# Shaping a nanobody against a Shewanella orphan protein

The target is an orphan protein from Shewanella: MNEQQMQLTLLARLEPGCLGPDGLSHIAAFCALAQRSVQALAPGVCQWRLEPRLDKTLPELEFSIANRQLSREQADRYLELFDLEIDSLEERFHTKIAQLINQFLARQG

The starting nanobody, numbered sequentially rather than by an antibody scheme, is: DVQLQASGGGSVQAGGSLRLSCVASQNISNALGRGWYRQVPGSQRERVALIVNGRIISAGSVEGRFTISRDNAKNSIYLQMNNLKPEDSAVYYCRALDFDDYWGQGTQVTVSS

A model of the two together, with the target as the first chain:
Amino acid sequence: MNEQQMQLTLLARLEPGCLGPDGLSHIAAFCALAQRSVQALAPGVCQWRLEPRLDKTLPELEFSIANRQLSREQADRYLELFDLEIDSLEERFHTKIAQLINQFLARQG
Amino acid sequence: DVQLQASGGGSVQAGGSLRLSCVASQNISNALGRGWYRQVPGSQRERVALIVNGRIISAGSVEGRFTISRDNAKNSIYLQMNNLKPEDSAVYYCRALDFDDYWGQGTQVTVSS
């Protein structure tokens, strides 16, 4: 069975405002860069997808395996098989995103 | 809706062997994970050996002594336990995780010194 097919996909939506007042014009490119960077979090177990959060009614984080949506609890159960916990993984994700945001903001002159 | 039945436990002397079996009421060959956990009274269940995405994950304490296997035609998984030690005494539970989480009722393993 293909390992990539059985990975837990985490779809994270990032607020354009996190990149400052001109964030909307940069958020798509930022998400693409950040998505590549965060793949190091739980490699072989998780696949991260990042997109702009343009609709505030959409959740900030969604989970799926093989195109079937999972609840947060179901995702946590899958992660437990690898001695991972969803809360710890999400904390590591947000820490990495904050670092990338700070780098982006530092380059804005 | 999937039922798991574990068997094969019993009492053995240290150094002995046992083979646990777990039979599912339905096909579990496509489960996200399946395998064995154990629990000593008063402690949390701990992972023993799992098959996840075709890979085997085993606890360090049983590495080299326990072997997980499967027979998909019989909807079964097995745990071959060799060189048993008193600290292996526990109730052993099988688990199958599809999108729902299924557990067997357990089978007692008792290893005397």

Every structure and outcome here comes from computation, not measurement.

## CDR1 and CDR2 at the hydrophobic patch

The binder's N30 has no steady partner, and its G33 only grazes target L81. True or false: N30->Y with G33->N strengthens binding? False; predicted binding is far weaker. The nanobody can no longer be placed on the target with confidence, so contacts cannot tell us which change is responsible. The starting sequence remains the working design.

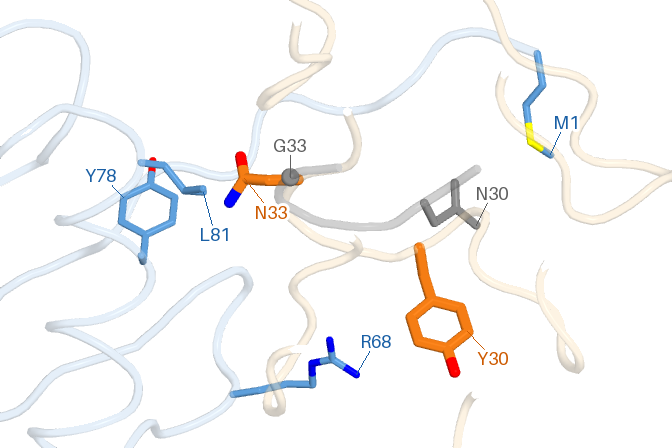
N30->Y and G33->N near target M1, R68, Y78 and L81, with old side chains gray, new ones orange and target residues blue. Throughout, dashed lines are the polar contacts of just the one model drawn; only those that persist from model to model count as bonds in the text.

Binder L32 rests against target I65 and Y78. What should we expect from L32->F? Probably improved binding. Phenylalanine keeps both partners and also reaches target M6, suggesting that the larger ring fills this hydrophobic patch more fully. F32 joins the working design.

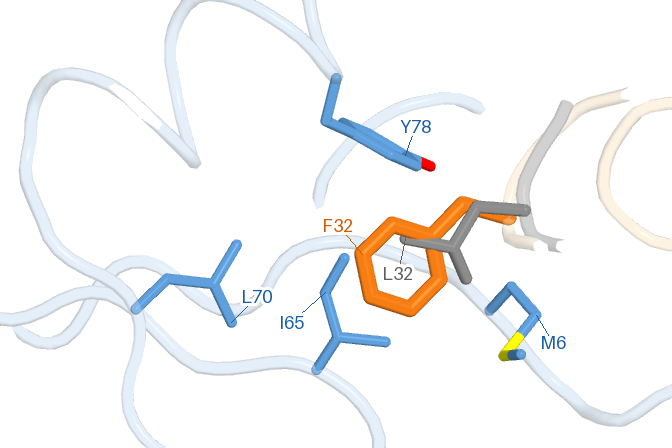
L32->F among target M6, I65, L70 and Y78.

Binder L50 and V52 both lean on target L81, and V52 also meets F82. What is your verdict on L50->I with V52->A: a help, a hindrance, or neither? A help, by prediction. I50 still touches L81, while A52 keeps only F82. The binder's N53 gains contact with F82 and a hydrogen bond to the target's G44 backbone. Perhaps the smaller alanine lets the loop settle closer, though neither change can take sole credit. Both are carried forward.

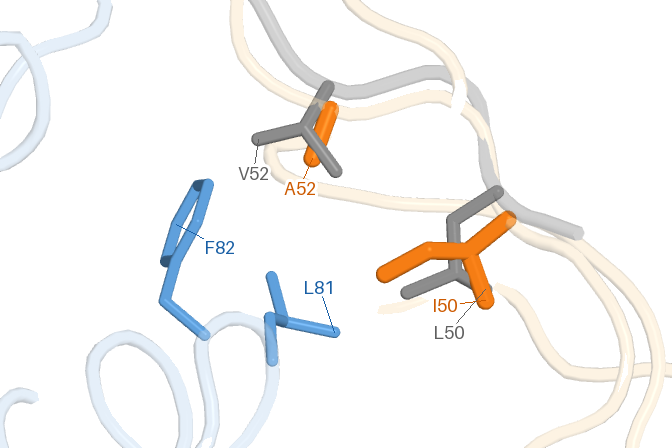
L50->I and V52->A beside target L81 and F82.

Binder A31 brushes target M6, while F32 lies against M6, I65 and Y78. Which direction does binding move with A31->M and F32->V? Downward, in the model. Methionine still hardly reaches M6, and valine keeps the same partners, so the contacts offer no clear explanation. Valine may simply cover them less well. Neither change is kept.

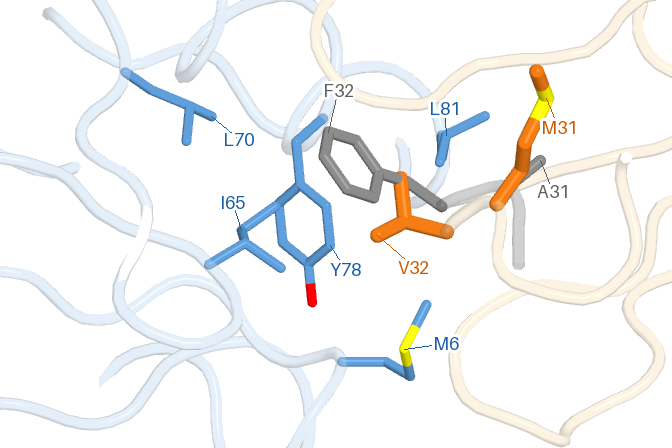
A31->M and F32->V near target M6, I65 and Y78.

## The CDR2 turn and CDR3

Binder N53 hydrogen-bonds to target Y78 and the G44 backbone, and touches F82. Binder F99 lies on target R68 and L70, its backbone bonding to Q74. Is binding lost with N53->G and F99->Y?

No, a gain is predicted. G53 only skims the target, but Y99 keeps phenylalanine's contacts, presses against Q74, and adds hydrogen bonds to the target's Q69 backbone and, through its own backbone, to R77. Binder F32 trades Y78 for R68 and L70, the backbone of binder N30 bonds to R68, and binder D101 leaves R77. Tyrosine's hydroxyl and glycine's flexibility may both contribute to this new fit. The working design takes both changes.

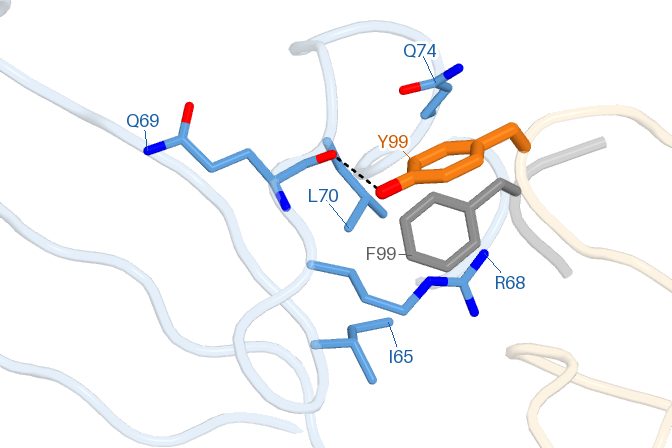
F99->Y beside target R68, Q69, L70 and Q74.

Binder G53 now passes lightly over target E3, M6, Q7, G44, Y78 and F82. True or false: G53->Y strengthens binding? False; modelled binding gets weaker, so glycine stays. Tyrosine meets E3, M6 and Y78 and bonds to the M6 backbone, while binder Y37 bonds to target E80. But F32 swaps target R68 and L70 for M6 and Y78, and N30 loses its bond to R68. The local gains seem to cost a better arrangement elsewhere.

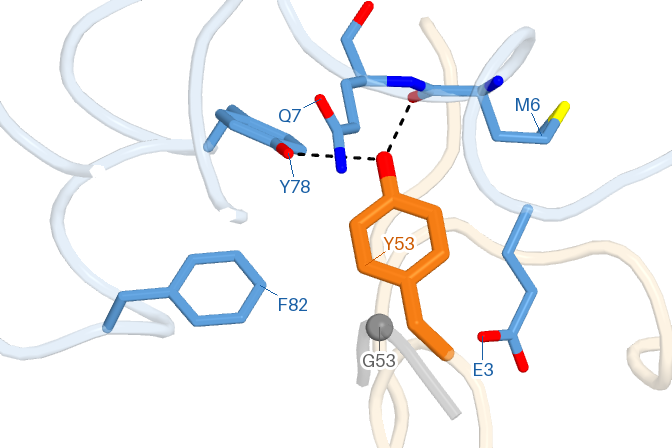
G53->Y near target E3, M6 and Y78, with the old binder laid onto the new pose.

Binder G53 makes only glancing contacts, whereas Y99 engages target R68, Q69, L70, Q74 and R77. What is the expected outcome of G53->P with Y99->S? Probably greatly diminished binding, and the pair is dropped. Proline touches target M6, but serine retains only the backbone bond to Q74. Losing the ring is a likely cause, although proline's rigidity may add to it.

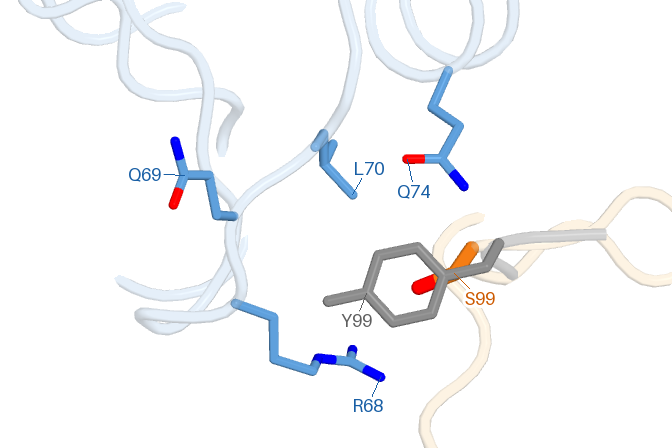
Y99->S beside target R68, Q69, L70 and Q74.

Take the lightly touching binder G53 on its own again. Is G53->I a help, a hindrance, or neither? A predicted hindrance. Isoleucine fits against target E3, Q7, Y78 and F82, and binder R55 and Y99 gain bonds to the target backbone. Yet, as with tyrosine, F32 leaves target R68 and L70 for Y78, and N30 releases R68. Glycine stays, its small size or backbone freedom apparently worth more than extra packing.

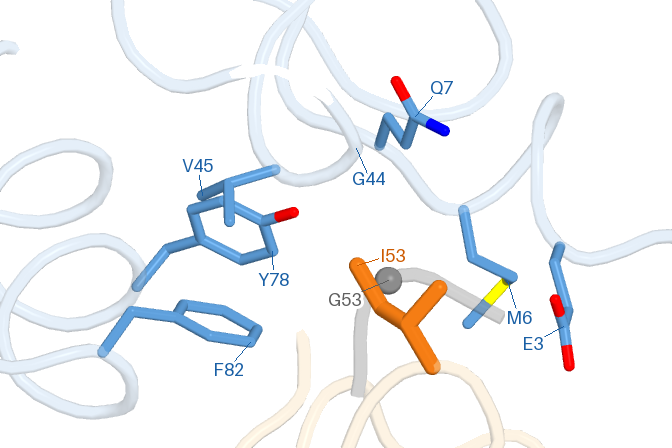
G53->I among target E3, Q7, Y78 and F82.

Binder R55 began in a salt bridge with target E3, but in the working design it merely brushes E3, G44, V45 and F82. Which way does binding move with R55->N? Nowhere; the prediction stays about flat. Asparagine grazes E3 and G44, so one marginal side chain seems to replace another. The working design keeps R55.

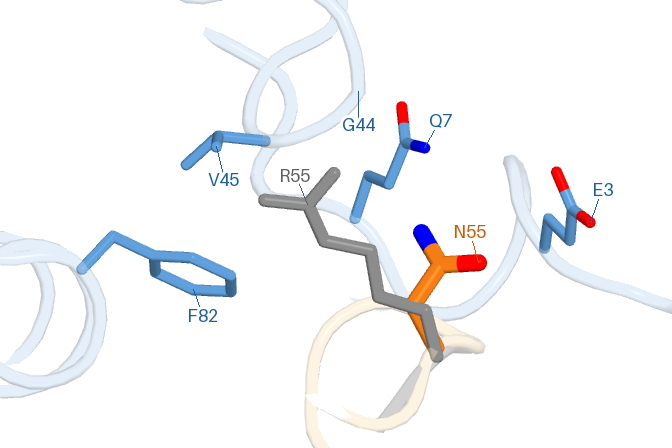
R55->N near target E3, G44, V45 and F82.

## Around the target's R68 loop

Binder F32 sits against target I65, R68 and L70, sharing the last two with Y99. Is binding lost with F32->L and Y99->L? Yes, predicted binding declines sharply. L32 touches I65 and Y78, while L99 keeps only L70 and the backbone bond to Q74. Binder D101 regains target R77, but neither leucine lies against R68. Flat rings probably suit that arginine better than branched side chains do, and both rings stay.

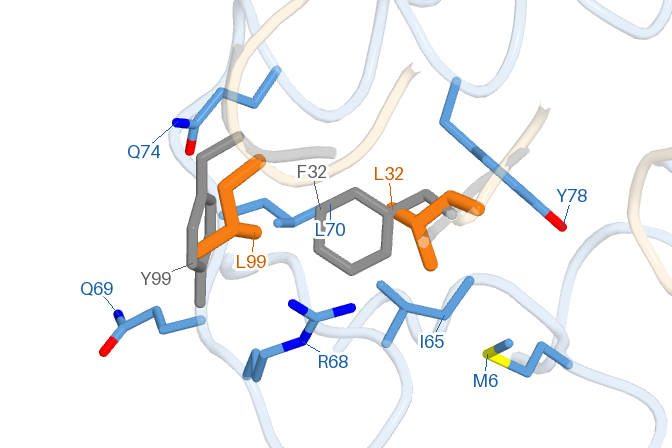
F32->L and Y99->L among target I65, R68, L70, Q74 and Y78.

Start again from those two binder rings on target R68 and L70. True or false: F32->H with Y99->G improves binding? False; computed binding is much weaker. Histidine holds target I65 and L70, glycine keeps just a backbone bond to R77, and binder N30 loses R68. Stripping away the packing around R68 plausibly explains the fall, though the two changes cannot be separated. Neither is adopted.

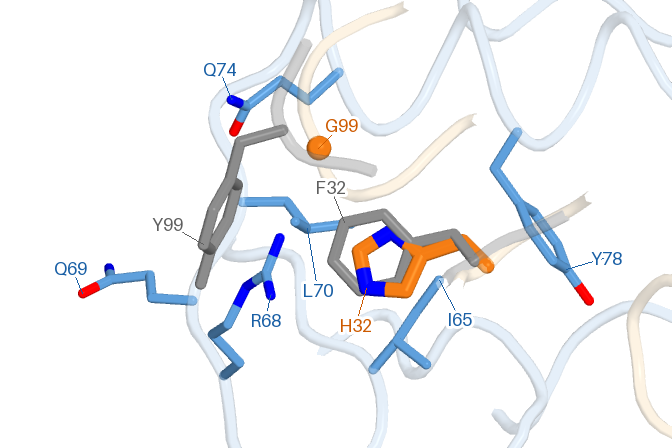
F32->H and Y99->G near target I65, R68, L70 and Q74.

Binder D98 forms a salt bridge with target R68, and D100 just reaches target R77. What do you expect from D98->N with D100->N? Probably diminished binding. Neither asparagine finds a steady partner, and Y99 loses its bond to the target's Q69 backbone. Asparagine has roughly aspartate's shape without its charge, so attraction to the target's arginines likely matters. Both aspartates remain.

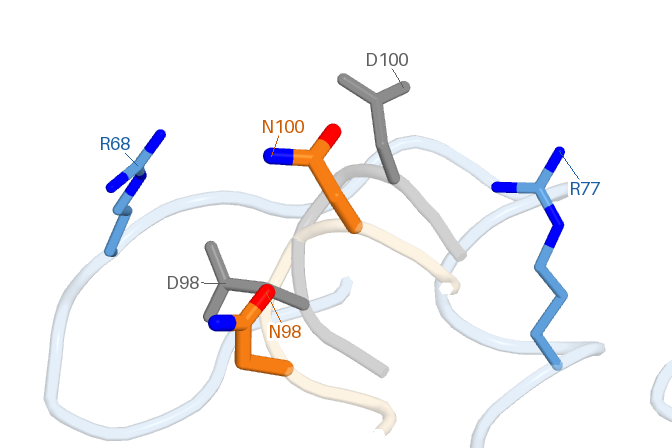
D98->N and D100->N near target R68 and R77.

Binder N30 bonds to target R68 through its backbone, while Y99 spans the R68 loop and the helix bearing Q74 and R77. What is your verdict on N30->G with Y99->G? A major hindrance, the model says, and both are set aside. G30 preserves the bond, which needs no side chain, but G99 scarcely meets even Q74. That points toward the missing tyrosine without proving it.

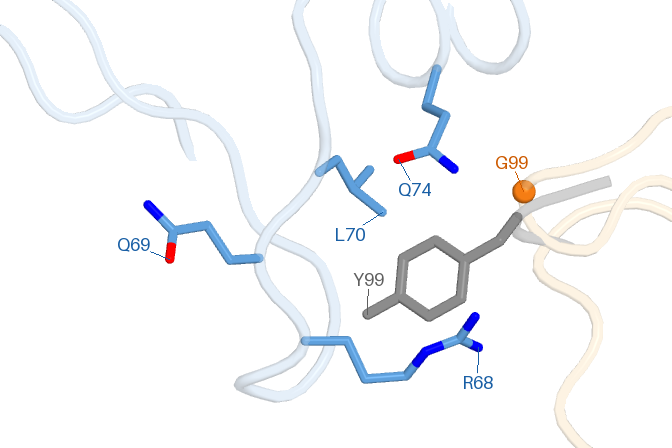
Y99->G beside target R68, Q69, L70 and Q74.

## Along the target's helices

Binder G54 makes faint contact with target E3 and M6. Which direction does binding take with G54->K? Downward, by prediction. Lysine rests against E3, binder R70 forms a salt bridge with that glutamate, and binder F32 and R55 add contacts, but A52 comes away from target F82. This turn may need glycine's flexibility to sit well, so G54 is retained.

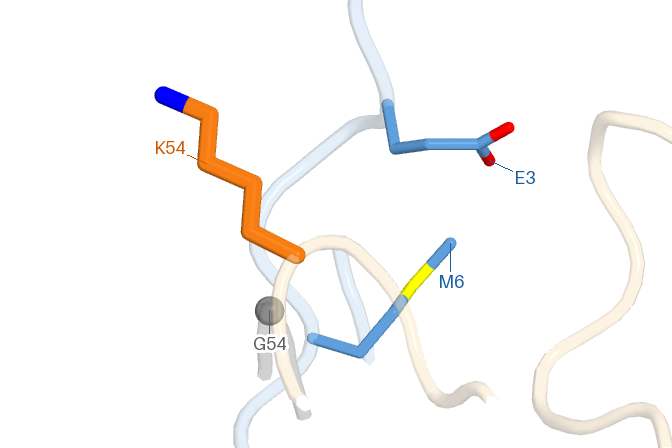
G54->K beside target E3 and M6.

Binder F32 covers target I65, R68 and L70, while R95, originally paired with target E80, now only grazes L81. Is binding lost with F32->M and R95->Y? Yes, modelled binding declines. Y95 touches L81 and bonds to target R77, and binder N30 and D101 gain contacts. However, methionine misses R68, and Y99 loses its hydrogen bonds to target Q69, Q74 and R77. Those losses appear to outweigh the gains, and the working design stands.

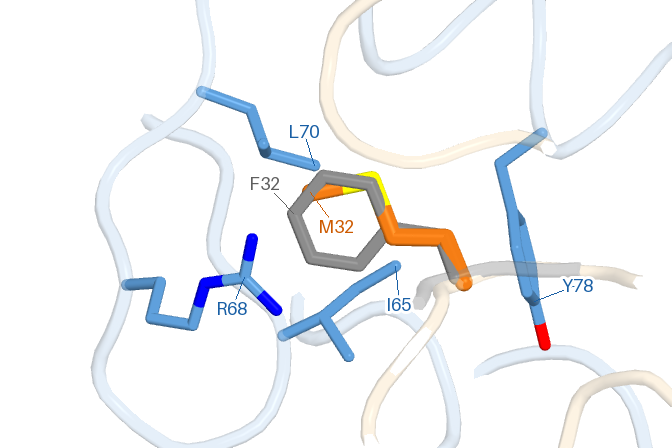
F32->M among target I65, R68, L70 and Y78.

Binder G53 skims target F82 and its surroundings, and D98 pairs with target R68. True or false: G53->S with D98->H strengthens binding? False; binding is predicted to weaken, and neither change is kept. Serine meets F82, but histidine has no stable partner. Binder N30 loses R68, and F32 shifts from R68 and L70 to target M6 and Y78. Either change could loosen the hold on R68.

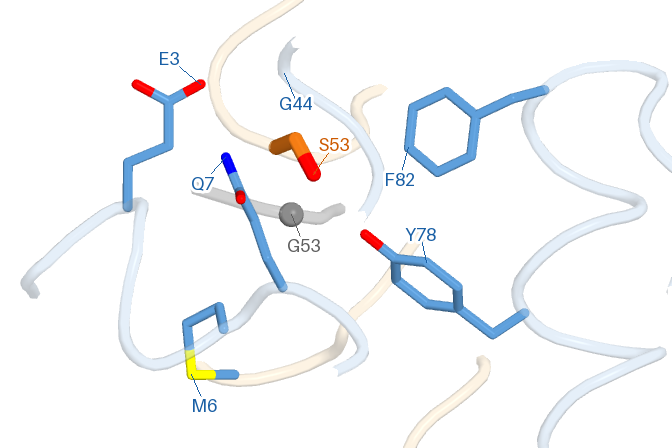
G53->S near target M6, G44, Y78 and F82.

## The interface as a whole

The best design carries L32->F, L50->I, V52->A, N53->G and F99->Y. Its interface is modelled with confidence, and it is predicted to bind far better than the start.

Its sequence is: DVQLQASGGGSVQAGGSLRLSCVASQNISNAFGRGWYRQVPGSQRERVAIIAGGRIISAGSVEGRFTISRDNAKNSIYLQMNNLKPEDSAVYYCRALDYDDYWGQGTQVTVSS

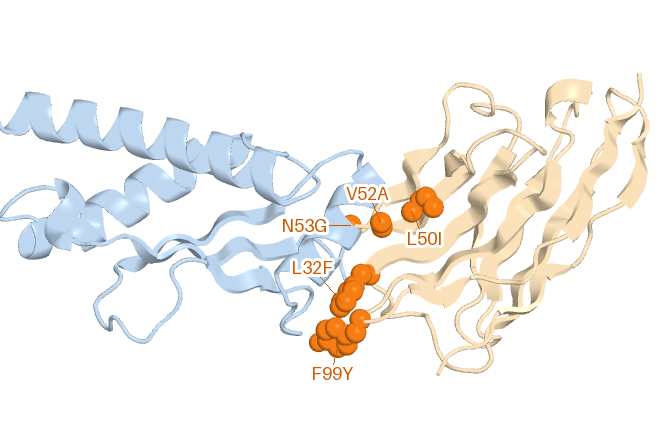
The whole final complex, with the target pale blue, the binder pale orange and side chains that differ from the start as orange spheres.

What, then, does this target want? The predictions favor a binder that surrounds target R68 and L70: phenylalanine at 32, tyrosine at 99 for both packing and hydrogen bonding, a negative charge at 98, and a backbone bond from position 30. Along the neighboring helix, binder L97 covers target R77 and L81, while the nonpolar A52 and I57 meet F82, with A52 favored in combination with I50. The binder's framework R47 bonds to the L81 backbone and pairs its positive charge with target D83. R47, I57 and L97 are never varied, so their roles rest on contacts alone.

The predictions also favor glycine at binder positions 53 and 54, while 55 tolerates asparagine. They disfavor designs that add bulk to that turn, give up F32 or Y99, neutralize D98 and D100 together, or combine Y30 with N33. Above all, they suggest judging a new contact by what it displaces, especially around target R68.